Reading an antibody interface against a DUF2914 domain, one mutation at a time

The difficulty with this site is that it is neither greasy nor polar, but both at close range. Leucines and an alanine offer places to pack, while arginines, a lysine, glutamates and aspartates sit among them. A binder has to cover the hydrophobic patches without burying a charge that has no partner, and an acid that suits one spot may sit too close to a target acid a few residues away. The target is a DUF2914 domain-containing protein from Gallaecimonas, and the binder is an antibody Fv, a VH paired with a VL. Everything below, structures and verdicts alike, was computed from predicted models, and nothing was measured in a lab.

Target sequence: MGLALPALAQDLQLARSLLCRDVVQREPAGIIEAEQLPAGVDKLVLFTEIKDGSGQKVHHRWYHNGELQADVALRIGADRWRTWSEKKVSPGQWRLEVLNDGGDLLYQRTLTLGPVESPSP

Starting Fv, VH then VL: VH: QVQLQQPGTELVKPGASVKLSCKASGYTFTEYNMHWVKQRPGQGLEWIGHIYTNSGRTNYNEKFKRMATLTVDKSSSTAYMQLSSLTSEDSAVYYCARSSLLFPDTMAYWGQGTSVTVSS VL: EIQMTQTTSSLSASLGDRVTISCRASQDIDGYLNWYQQKPDGTVKLLIYYANILHSGVPSRFSGSGSGTDYSLTISNLEQEDIATYFCQQGYDNPLTFGGGTKLEIK

Modelled complex:
């Protein structure tokens, strides 16, 4: 999808966009605010709550060290909709993007997973 | 540390336009939205709109849509608001405010505000 | 458009007091409620977001509560630096709207 058609793509908005460890009963658990995570973290969840997007899609893009790892299209079923993607992760730089179906970037976040802990004899 | 730098005052004549700046530092400019808020003397706060700093797309309070225009310059990490066709009712302090990490509609860090005075 | 009401426009209290500031939304806002402090010099800071989460660097004597349409900000052990006007704001639906503010004074 190229640049979004203005009228249709512009109505979808984010109420929340965040990283977490898990989702429990449709709510994020273990919310992550840090830009640096320890190397032992092996799963991340990108949680989004969408408003005014019923019948549209939101896209979650996962980049590792600049390379696209996943582009997840998530359907929106109501005026307020919780949806998320999850990914097994390895150390490095991660960039997460949230886009509307027209390709407009609504959110991005970069974080570093690792490097490993200080050498410990 | 997050800083949003705004000029302190602007004096403009009725019917003129003004372009207010908000220079950001201490964070990755394109990872957060920028909001603009109006406060008339002794009054409450009114949301004008916000801009997605990564794409330049905007959402406006309909009340301000005909007189406010939000833009960004990524290379200087600066957000702008142009106010046009000013009247005395537009005399106010205008704040820029950066979104929070998790909630795009939470205004986590605020500039000091620019006091705009419209008088002949 | 969602109306936000702070019925108390001004409040006087003593140092060390516990004060509670109320905010009511015209419809359910599902916890999308923020609290801001505006000092007399015009400086604005976020205190509480998503009804009850303390923003980084805010003293723990500030707390938020509520759900649905009714929300509160509580300041425990009131200090001189807490002289300010406090605004609630809903982040549920556009246009974003603020309460009228509650001015806190120390007697």
């Amino acid at each position: 999808m190229g640049l979004a058609l203005p009228a249709l793509a512009q109505d979808l908005q984010l109420a929340r966009s965040l990283l977490c460890r898990d989702v429990v009963q449709r709510e994020p658990a273990g919310i992550i605010e840090a830009e640096q995570l320890p190397a032992g973290v092996d799963k991340l969840v990108l949680f989004t709550e969408i408003k005014d997007g019923s019948g549209q899609k939101v896209h979650h893009r996962w980049y590792h060290n600049g390379e696209l790892q996943a582009d997840v299209a998530l359907r929106i079923g109501a005026d307020r909709w919780r949806t998320w993607s999850e990914k097994k992760v390895s150390p490095g730089q991660w960039r997460l993007e949230v886009l509307n179906d027209g390709g407009d970037l609504l959110y991005q976040r970069t974080l570093t997973l690792g490097p490993v802990e200080s050498p410990s004899p | 540390q997050v800083q949003l730098q705004q000029p302190g005052t602007e004096l403009v004549k009725p019917g003129a336009s003004v372009k207010l700046s908000c220079k950001a530092s201490g964070y990755t400019f394109t990872e957060y939205n920028m909001h603009w808020v109006k406060q008339r003397p002794g009054q409450g706060l009114e949301w004008i709109g916000h801009i997605y700093t990564n794409s330049g797309r905007t959402n406006y309070n309909e009340k301000f849509k005909r007189m406010a225009t939000l833009t960004v310059d990524k290379s200087s990490s600066t957000a702008y608001m142009q106010l046009s066709s000013l009247t005395s009712e537009d005399s106010a302090v205008y704040y820029c405010a950066r979104s929070s990490l998790l909630f795009p509609d939470t205004m986590a860090y605020w500039g000091q505000g620019t006091s705009v005075t419209v008088s002949s | 458009e969602i109306q936000m009401t702070q019925t108390t426009s001004s409040l006087s209290a003593s140092l060390g007091d516990r004060v509670t500031i109320s905010c009511r939304a015209s419809q359910d806002i599902d916890g999308y409620l923020n609290w801001y402090q505006q000092k007399p010099d015009g400086t604005v800071k976020l205190l509480i977001y998503y009804a009850n989460i303390l923003h980084s660097g805010v003293p723990s004597r500030f707390s938020g509560s509520g759900s649905g349409t009714d929300y509160s900000l509580t300041i425990s052990n009131l200090e001189q630096e807490d002289i300010a006007t406090y605004f609630c704001q809903q982040g549920y639906d556009n246009p974003l709207t603020f309460g009228g503010g509650t001015k806190l004074e120390i007697k």

Numbering simply counts along each chain as shown, so it won't match the usual antibody schemes. In the starting model, CDR-H1 and CDR-H2 lay near target residues 104 to 110, CDR-H3 ran along target residues 14 to 18, and the VL loops covered R16, E49 and R80. Each round was tried on the best design so far, which I'll call the template.

Round 1 was Y52N in VH. Y52 sits in CDR-H2, and its aromatic ring packed on the target's L106. The model had the Y52N variant associating less readily than the template, so Y52 stayed. N52 made a hydrogen bond to the backbone of L105's neighbor, L106, but the packing was gone. A likely reason is that one polar contact didn't repay the loss of a large aromatic surface beside a leucine.

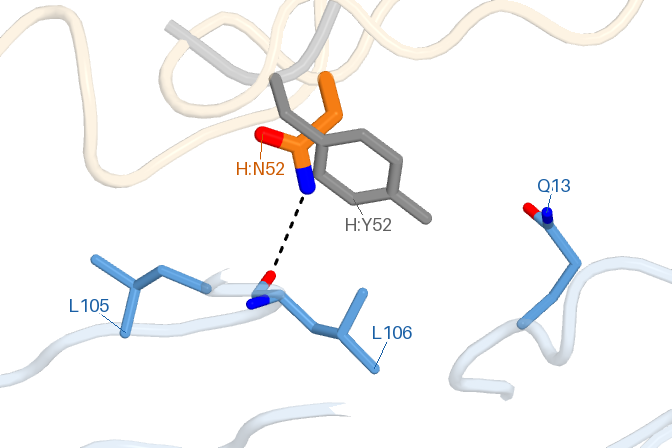
VH Y52N near target residues Q13, L105 and L106, with the old side chain in gray, the new one in orange and the target's residues in blue. The close-ups each come from a single predicted structure, whose polar contacts are dashed; the text follows the consensus of the predictions, so the two can differ.

Round 2 was Y52G in VH, at the same CDR-H2 position, with Y52 again packing on L106 beforehand. Scoring of Y52G against the target placed it far below the template, a large predicted loss, and the template was kept. The model didn't settle on a pose it could trust, so there are no new contacts to read. Glycine has no side chain to pack or hydrogen bond with, which probably contributed.

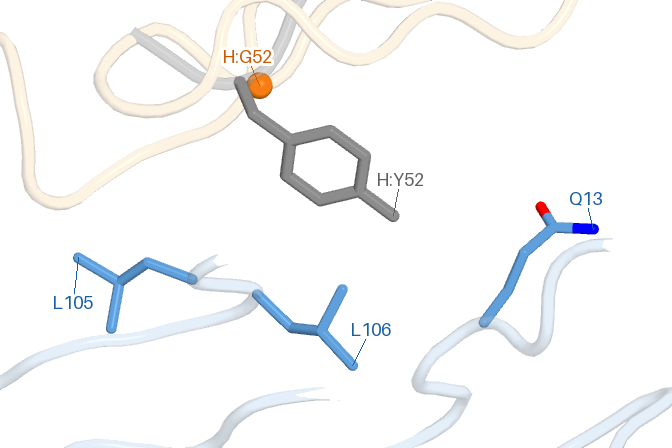
VH Y52G near target residues Q13, L105 and L106.

Round 3 was N59E in VH. N59 is also in CDR-H2, at the edge of the interface, where it made only slight contact with the target's Q13. By the model's reckoning, the N59E variant was a much weaker binder than the template, which therefore stood. Again no reliable pose came out, so the contacts can't explain the size of the drop. What is certain is that a neutral side chain became a longer, negatively charged one, and Q13 has no charge to pair with it.

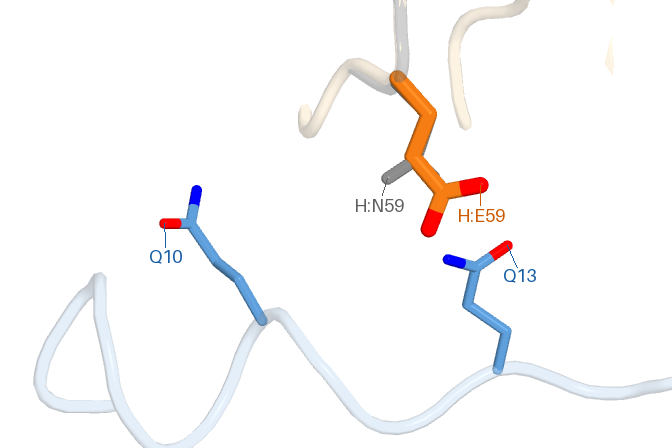
VH N59E laid onto the earlier design's pose, near target residues Q10 and Q13.

Round 4 was D105P in VH. D105 is in CDR-H3, where it formed a salt bridge with the target's K51. In terms of predicted binding, D105P was a long step backward from the template, and D105 was retained. The model gave no dependable pose for the variant. Proline can't carry the negative charge that paired with K51, and it also stiffens the backbone, so either effect could be behind the loss.

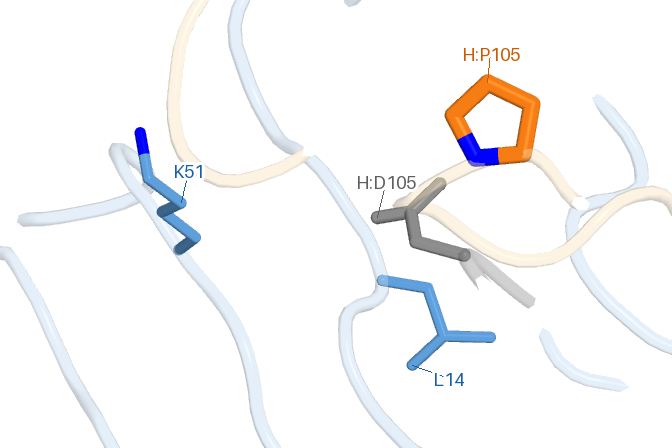
VH D105P near target residues L14 and K51.

Round 5 was E31D in VH. E31, in CDR-H1, packed on the target's Q108 and R109 and hydrogen bonded to T110, both to its side chain and to its backbone. The E31D variant was predicted to associate more readily than the template, so D31 was carried forward. D31 made a hydrogen bond to Q108 instead, with the T110 bonds gone. That is a shorter contact list than before, so the contacts don't account for the gain. All that can be said is that the charge stayed and the side chain became shorter.

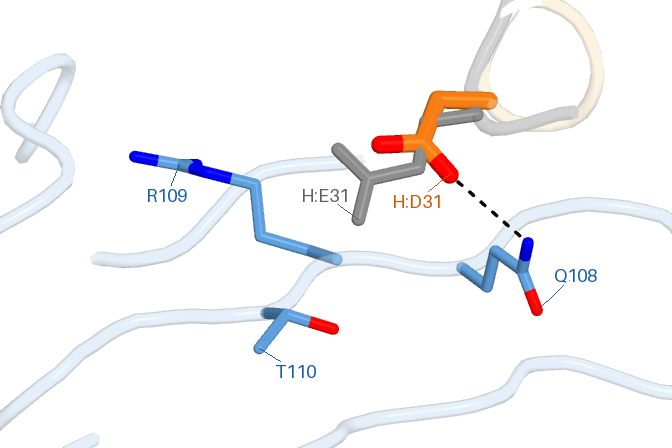
VH E31D near target residues Q108, R109 and T110.

Round 6 was Y52N in VH once more, now with D31 in the background. On this template Y52 packed on L106 and also hydrogen bonded to Q13. Scoring of Y52N placed it below the template, as a computed result, and Y52 stayed. N52 hydrogen bonded to the backbone of L105. Elsewhere, VL D30 gained a salt bridge with the target's R82, and VL Y49 a hydrogen bond to E33. Those gains evidently didn't cover the cost, which probably lay in the lost ring and its packing on L106.

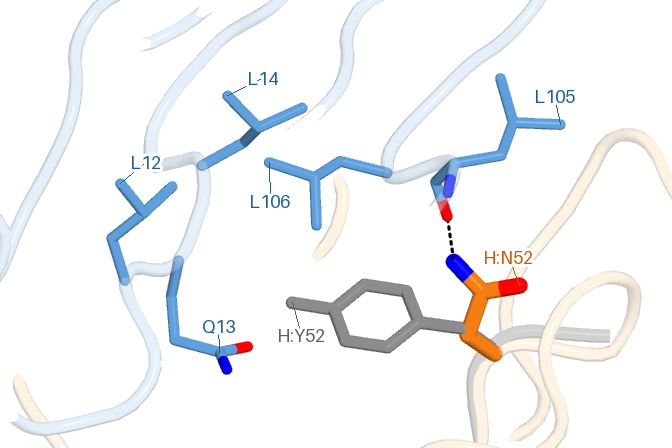
VH Y52N on the D31 background, near target residues L12, Q13, L14, L105 and L106.

Round 7 was L102D in VH. L102 sits in the middle of CDR-H3. Its backbone paired with the backbone of the target's S17, while its side chain packed on L18 and I31. By the model's reckoning, the L102D variant was a stronger binder than the template, and D102 was carried forward. The backbone pairing with S17 survived, and D102 packed on S17 and L18. Nearby, VH L101 now packed on Y107 rather than E33, VL Y50 gained a hydrogen bond to R16, and VH N59 lost one to Q13. A small polar side chain may simply suit this spot beside S17 better than a bulky greasy one, though the contacts don't settle it.

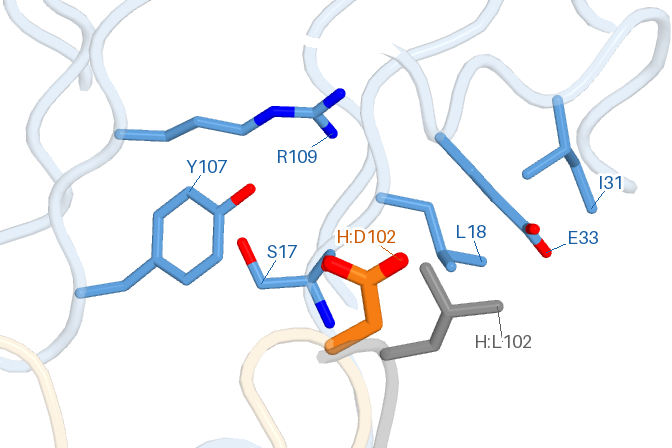
VH L102D near target residues S17, L18, I31, E33, Y107 and R109.

Round 8 was D102S in VH, at the CDR-H3 position just described, where D102 kept the backbone pairing with S17 and packed on S17 and L18. In terms of predicted binding, D102S was neither a gain nor a loss relative to the template, so D102 stayed. S102 held the backbone pairing, added a side-chain hydrogen bond to the backbone of S17 and still packed on L18. VH R57 also came to pack on D11, and N59 hydrogen bonded to Q13. Serine is small and polar like aspartate but uncharged, which suggests that the negative charge wasn't essential here.

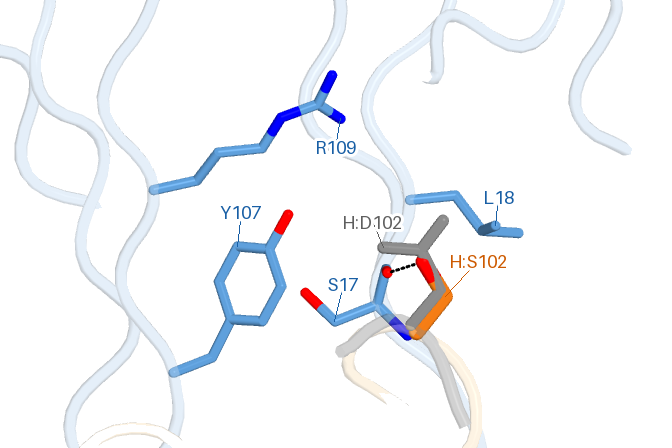
VH D102S near target residues S17, L18, Y107 and R109.

Round 9 was Y49R in VL. Y49 is a framework residue just before CDR-L2, and it only grazed the target's E33. The Y49R variant was predicted to associate about as readily as the template, which was left unchanged. R49 did form a salt bridge with E33, as opposite charges would, and VH N59 picked up a hydrogen bond to Q13. But VH D102 lost its packing on S17 and now sat near E33, acid beside acid. That may have offset the new salt bridge.

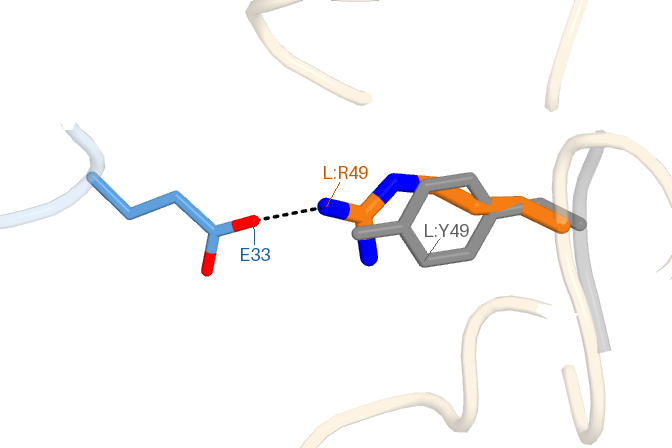
VL Y49R near target residue E33.

Round 10 paired L101F in VH with G91D in VL. L101, in CDR-H3, packed on the target's Y107 and R109, while G91, in CDR-L3, lay at the margin near K51. Scoring of the L101F and G91D pair placed it far below the template in the predictions, so neither mutation was kept. F101 still packed on R109 but no longer on Y107, and D91 had only a marginal contact with K51, much like the glycine before it. The lost Y107 contact may have mattered, but these contacts look too modest to explain so large a drop, and the pair can't be split into separate effects.

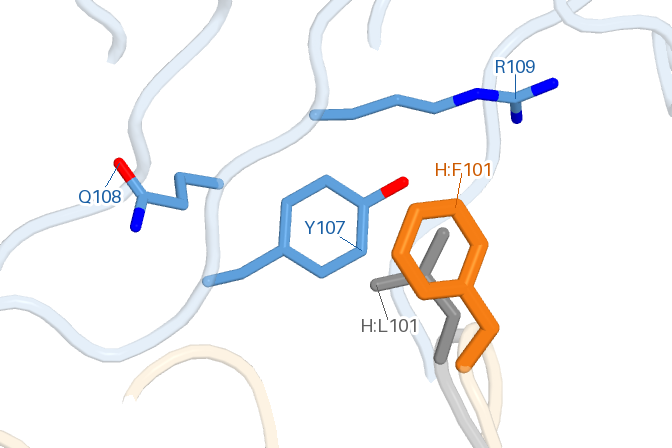
VH L101F near target residues Y107, Q108 and R109.

Round 11 paired D31N with H50T, both in VH. D31, in CDR-H1, hydrogen bonded to Q108 and packed on it, while H50, in CDR-H2, made only a glancing contact with Q13. By the model's reckoning, the double variant was as good a binder as the template, and the template didn't change. N31 kept the hydrogen bond to Q108, T50 had no lasting contact with the target, and N59 gained a hydrogen bond to Q13. Q108 is uncharged, so a neutral polar partner can plausibly serve it as well as an acid.

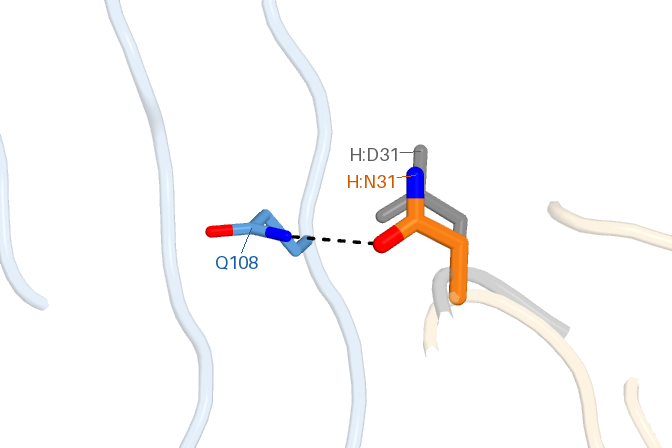
VH D31N near target residue Q108.

Round 12 paired D102S in VH with G91L in VL. D102 held the backbone pairing with S17 and packed on S17 and L18, and G91 was again marginal near K51. In terms of predicted binding, the pair was a step backward from the template, so both original residues stayed. S102 made the same contacts as it had alone, with the side-chain bond to the S17 backbone and packing on L18, and N59 again reached Q13. L91 touched K51 no better than glycine had. Since D102S alone had come out level on this same template, the loss points to G91L, perhaps because a greasy side chain gained nothing beside a lysine.

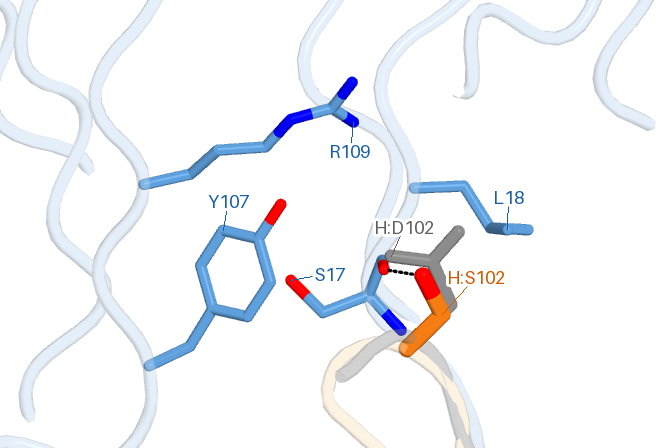
VH D102S near target residues S17, L18, Y107 and R109.

Round 13 paired Y52N with L101R, both in VH. On this template Y52 made only light contact with L12, Q13 and L106, and L101 packed on Y107 and R109. The double variant was predicted to associate more readily than the template, and both N52 and R101 were carried forward. N52 hydrogen bonded to the backbone of L105. R101 formed a salt bridge with E33 and packed on R109, despite the like charge there, and H50 gained a hydrogen bond to Q13. D102 lost its packing on S17 and sat near E33. The new pairing of opposite charges at E33 is a reasonable explanation, but L101R was never tried alone, so the credit belongs to the pair.

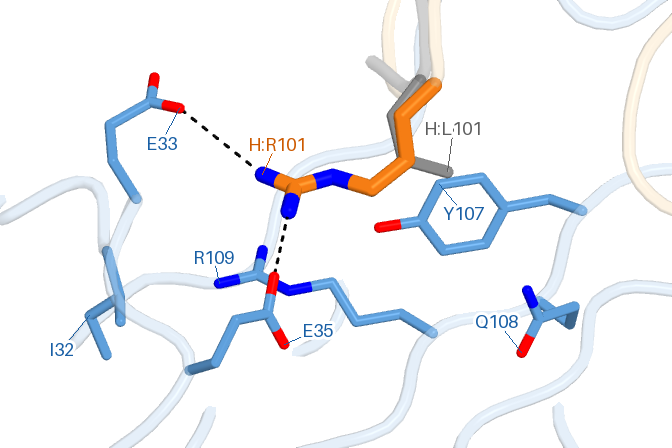
VH L101R near target residues I32, E33, E35, Y107, Q108 and R109.

Round 14 was D102R in VH. D102 now held the backbone pairing with S17, packed on L18, hydrogen bonded to Y107 and lay close to the like-charged E33. Scoring of D102R placed it below the template, again as a prediction, and D102 stayed. R102 kept the backbone pairing, packed on L18, I31 and E33, and formed a salt bridge with E33. But R101 lost its own salt bridge with E33, and F103 lost its packing on L18. Two neighboring arginines probably competed for one glutamate, so the swap added little pairing.

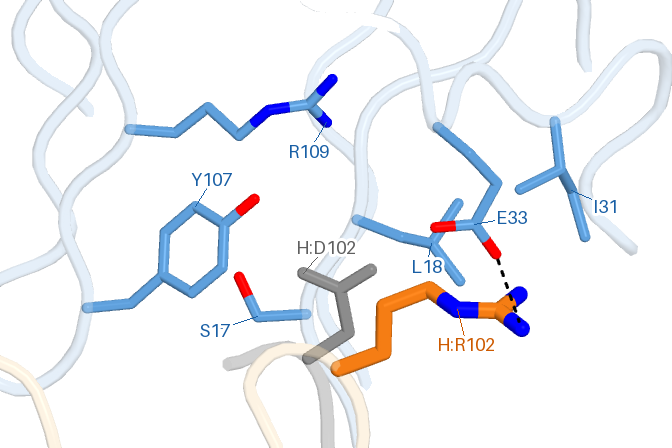
VH D102R near target residues S17, L18, I31, E33, Y107 and R109.

Round 15 paired R57N in VH with Y32F in VL. R57, in CDR-H2, made salt bridges with D11 and D104. Y32, in CDR-L1, packed on A15, R16 and E49 and hydrogen bonded to R16 and E49. In terms of predicted binding, the pair was neither an improvement nor a setback relative to the template, which was kept. N57 retained a hydrogen bond to D104 but no link to D11, and F32 kept all of the packing while losing both hydrogen bonds. The aromatic ring may do most of the work at VL 32, although two effects could also have canceled out.

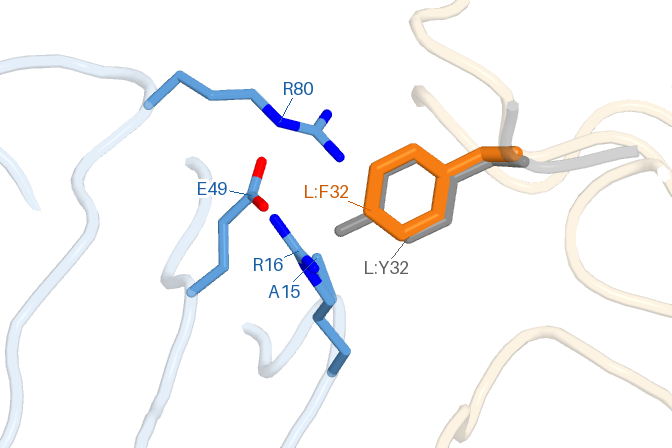
VL Y32F near target residues A15, R16, E49 and R80.

Round 16 was D31Y in VH, in CDR-H1, where D31 hydrogen bonded to Q108 and packed on it. The D31Y variant was predicted to associate about as readily as the template, so D31 stayed. Y31 gave up the hydrogen bond and packed on L105 and Q108 instead. Aromatic packing on a leucine plausibly made up for the lost polar contact.

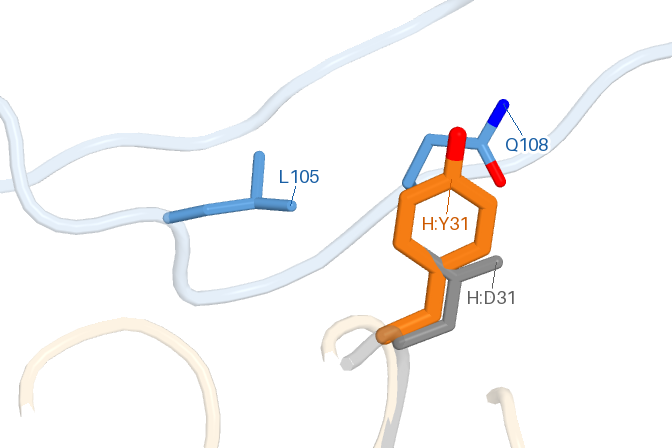
VH D31Y near target residues L105 and Q108.

Round 17 paired N59D with D102E, both in VH. N59 had only slight contact with Q13, while D102 held the S17 backbone pairing, packed on L18, hydrogen bonded to Y107 and sat near E33. By the model's reckoning, the double variant was a far weaker binder than the template, and neither mutation was kept. D59 did hydrogen bond to Q13. E102 kept the S17 pairing and packed on S17 and L18, but the bond to Y107 was gone, and R101 lost its salt bridge with E33 and packed on Y107. Losing that charge pair probably hurt, but the round can't say which mutation caused it.

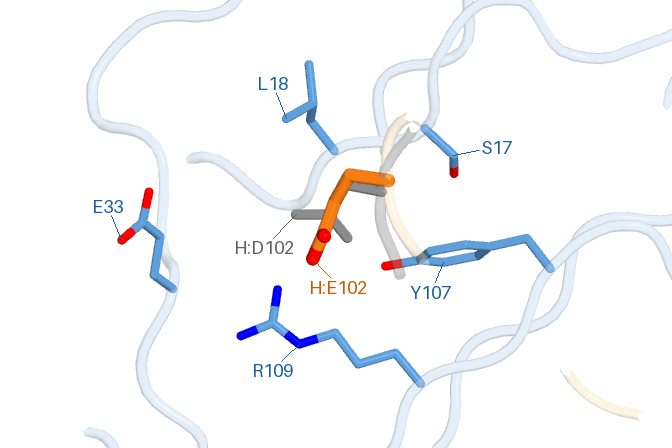
VH D102E near target residues S17, L18, E33, Y107 and R109.

The best design overall was therefore the round 13 template, which carries E31D, Y52N, L101R and L102D in VH and an unchanged VL. It was predicted to bind far better than the starting Fv.

Final Fv, VH then VL: VH: QVQLQQPGTELVKPGASVKLSCKASGYTFTDYNMHWVKQRPGQGLEWIGHINTNSGRTNYNEKFKRMATLTVDKSSSTAYMQLSSLTSEDSAVYYCARSSRDFPDTMAYWGQGTSVTVSS VL: EIQMTQTTSSLSASLGDRVTISCRASQDIDGYLNWYQQKPDGTVKLLIYYANILHSGVPSRFSGSGSGTDYSLTISNLEQEDIATYFCQQGYDNPLTFGGGTKLEIK

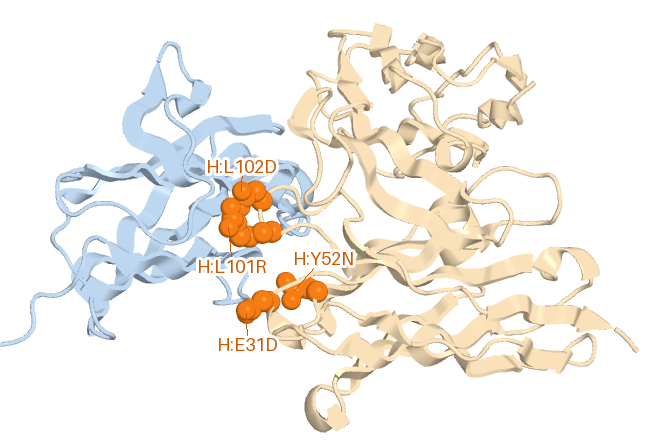
The whole final complex, with the target in pale blue, the binder in pale orange and the side chains that differ from the start shown as orange spheres.

So what does this target want from a binder, as far as the predictions go? They favor a CDR-H3 that runs along S17 with its backbone paired there. At VH 102 they favor a small polar side chain: aspartate beat leucine and serine matched aspartate, while arginine did worse and glutamate appeared only in a losing pair. At VH 105 they favor keeping the aspartate that faces K51, and proline there was costly. At VH 101, an arginine that can pair with E33 looks promising, but it was only tested alongside Y52N.

VH 52 depends on its surroundings. Tyrosine beat asparagine twice when that was the only change, yet asparagine was in the winning pair with R101, after D102 was already in place. Glycine is best avoided. VH 31 is forgiving: aspartate beat glutamate, tyrosine matched aspartate, and so did asparagine when combined with H50T. At VL 32 an aromatic ring over A15 and R16 seems to be enough, and asparagine at VH 57 may be tolerated, though those two were tested only together.

As for what to avoid, an acid at VH 59 is a poor bet, since glutamate alone was very costly and aspartate was in another heavy loss. Leucine at VL 91 also looks unhelpful, and aspartate there is suspect but unproven. More generally, a new salt bridge isn't a gain in itself. Near E33, one well-placed arginine looked useful, while a second positive charge brought no predicted benefit.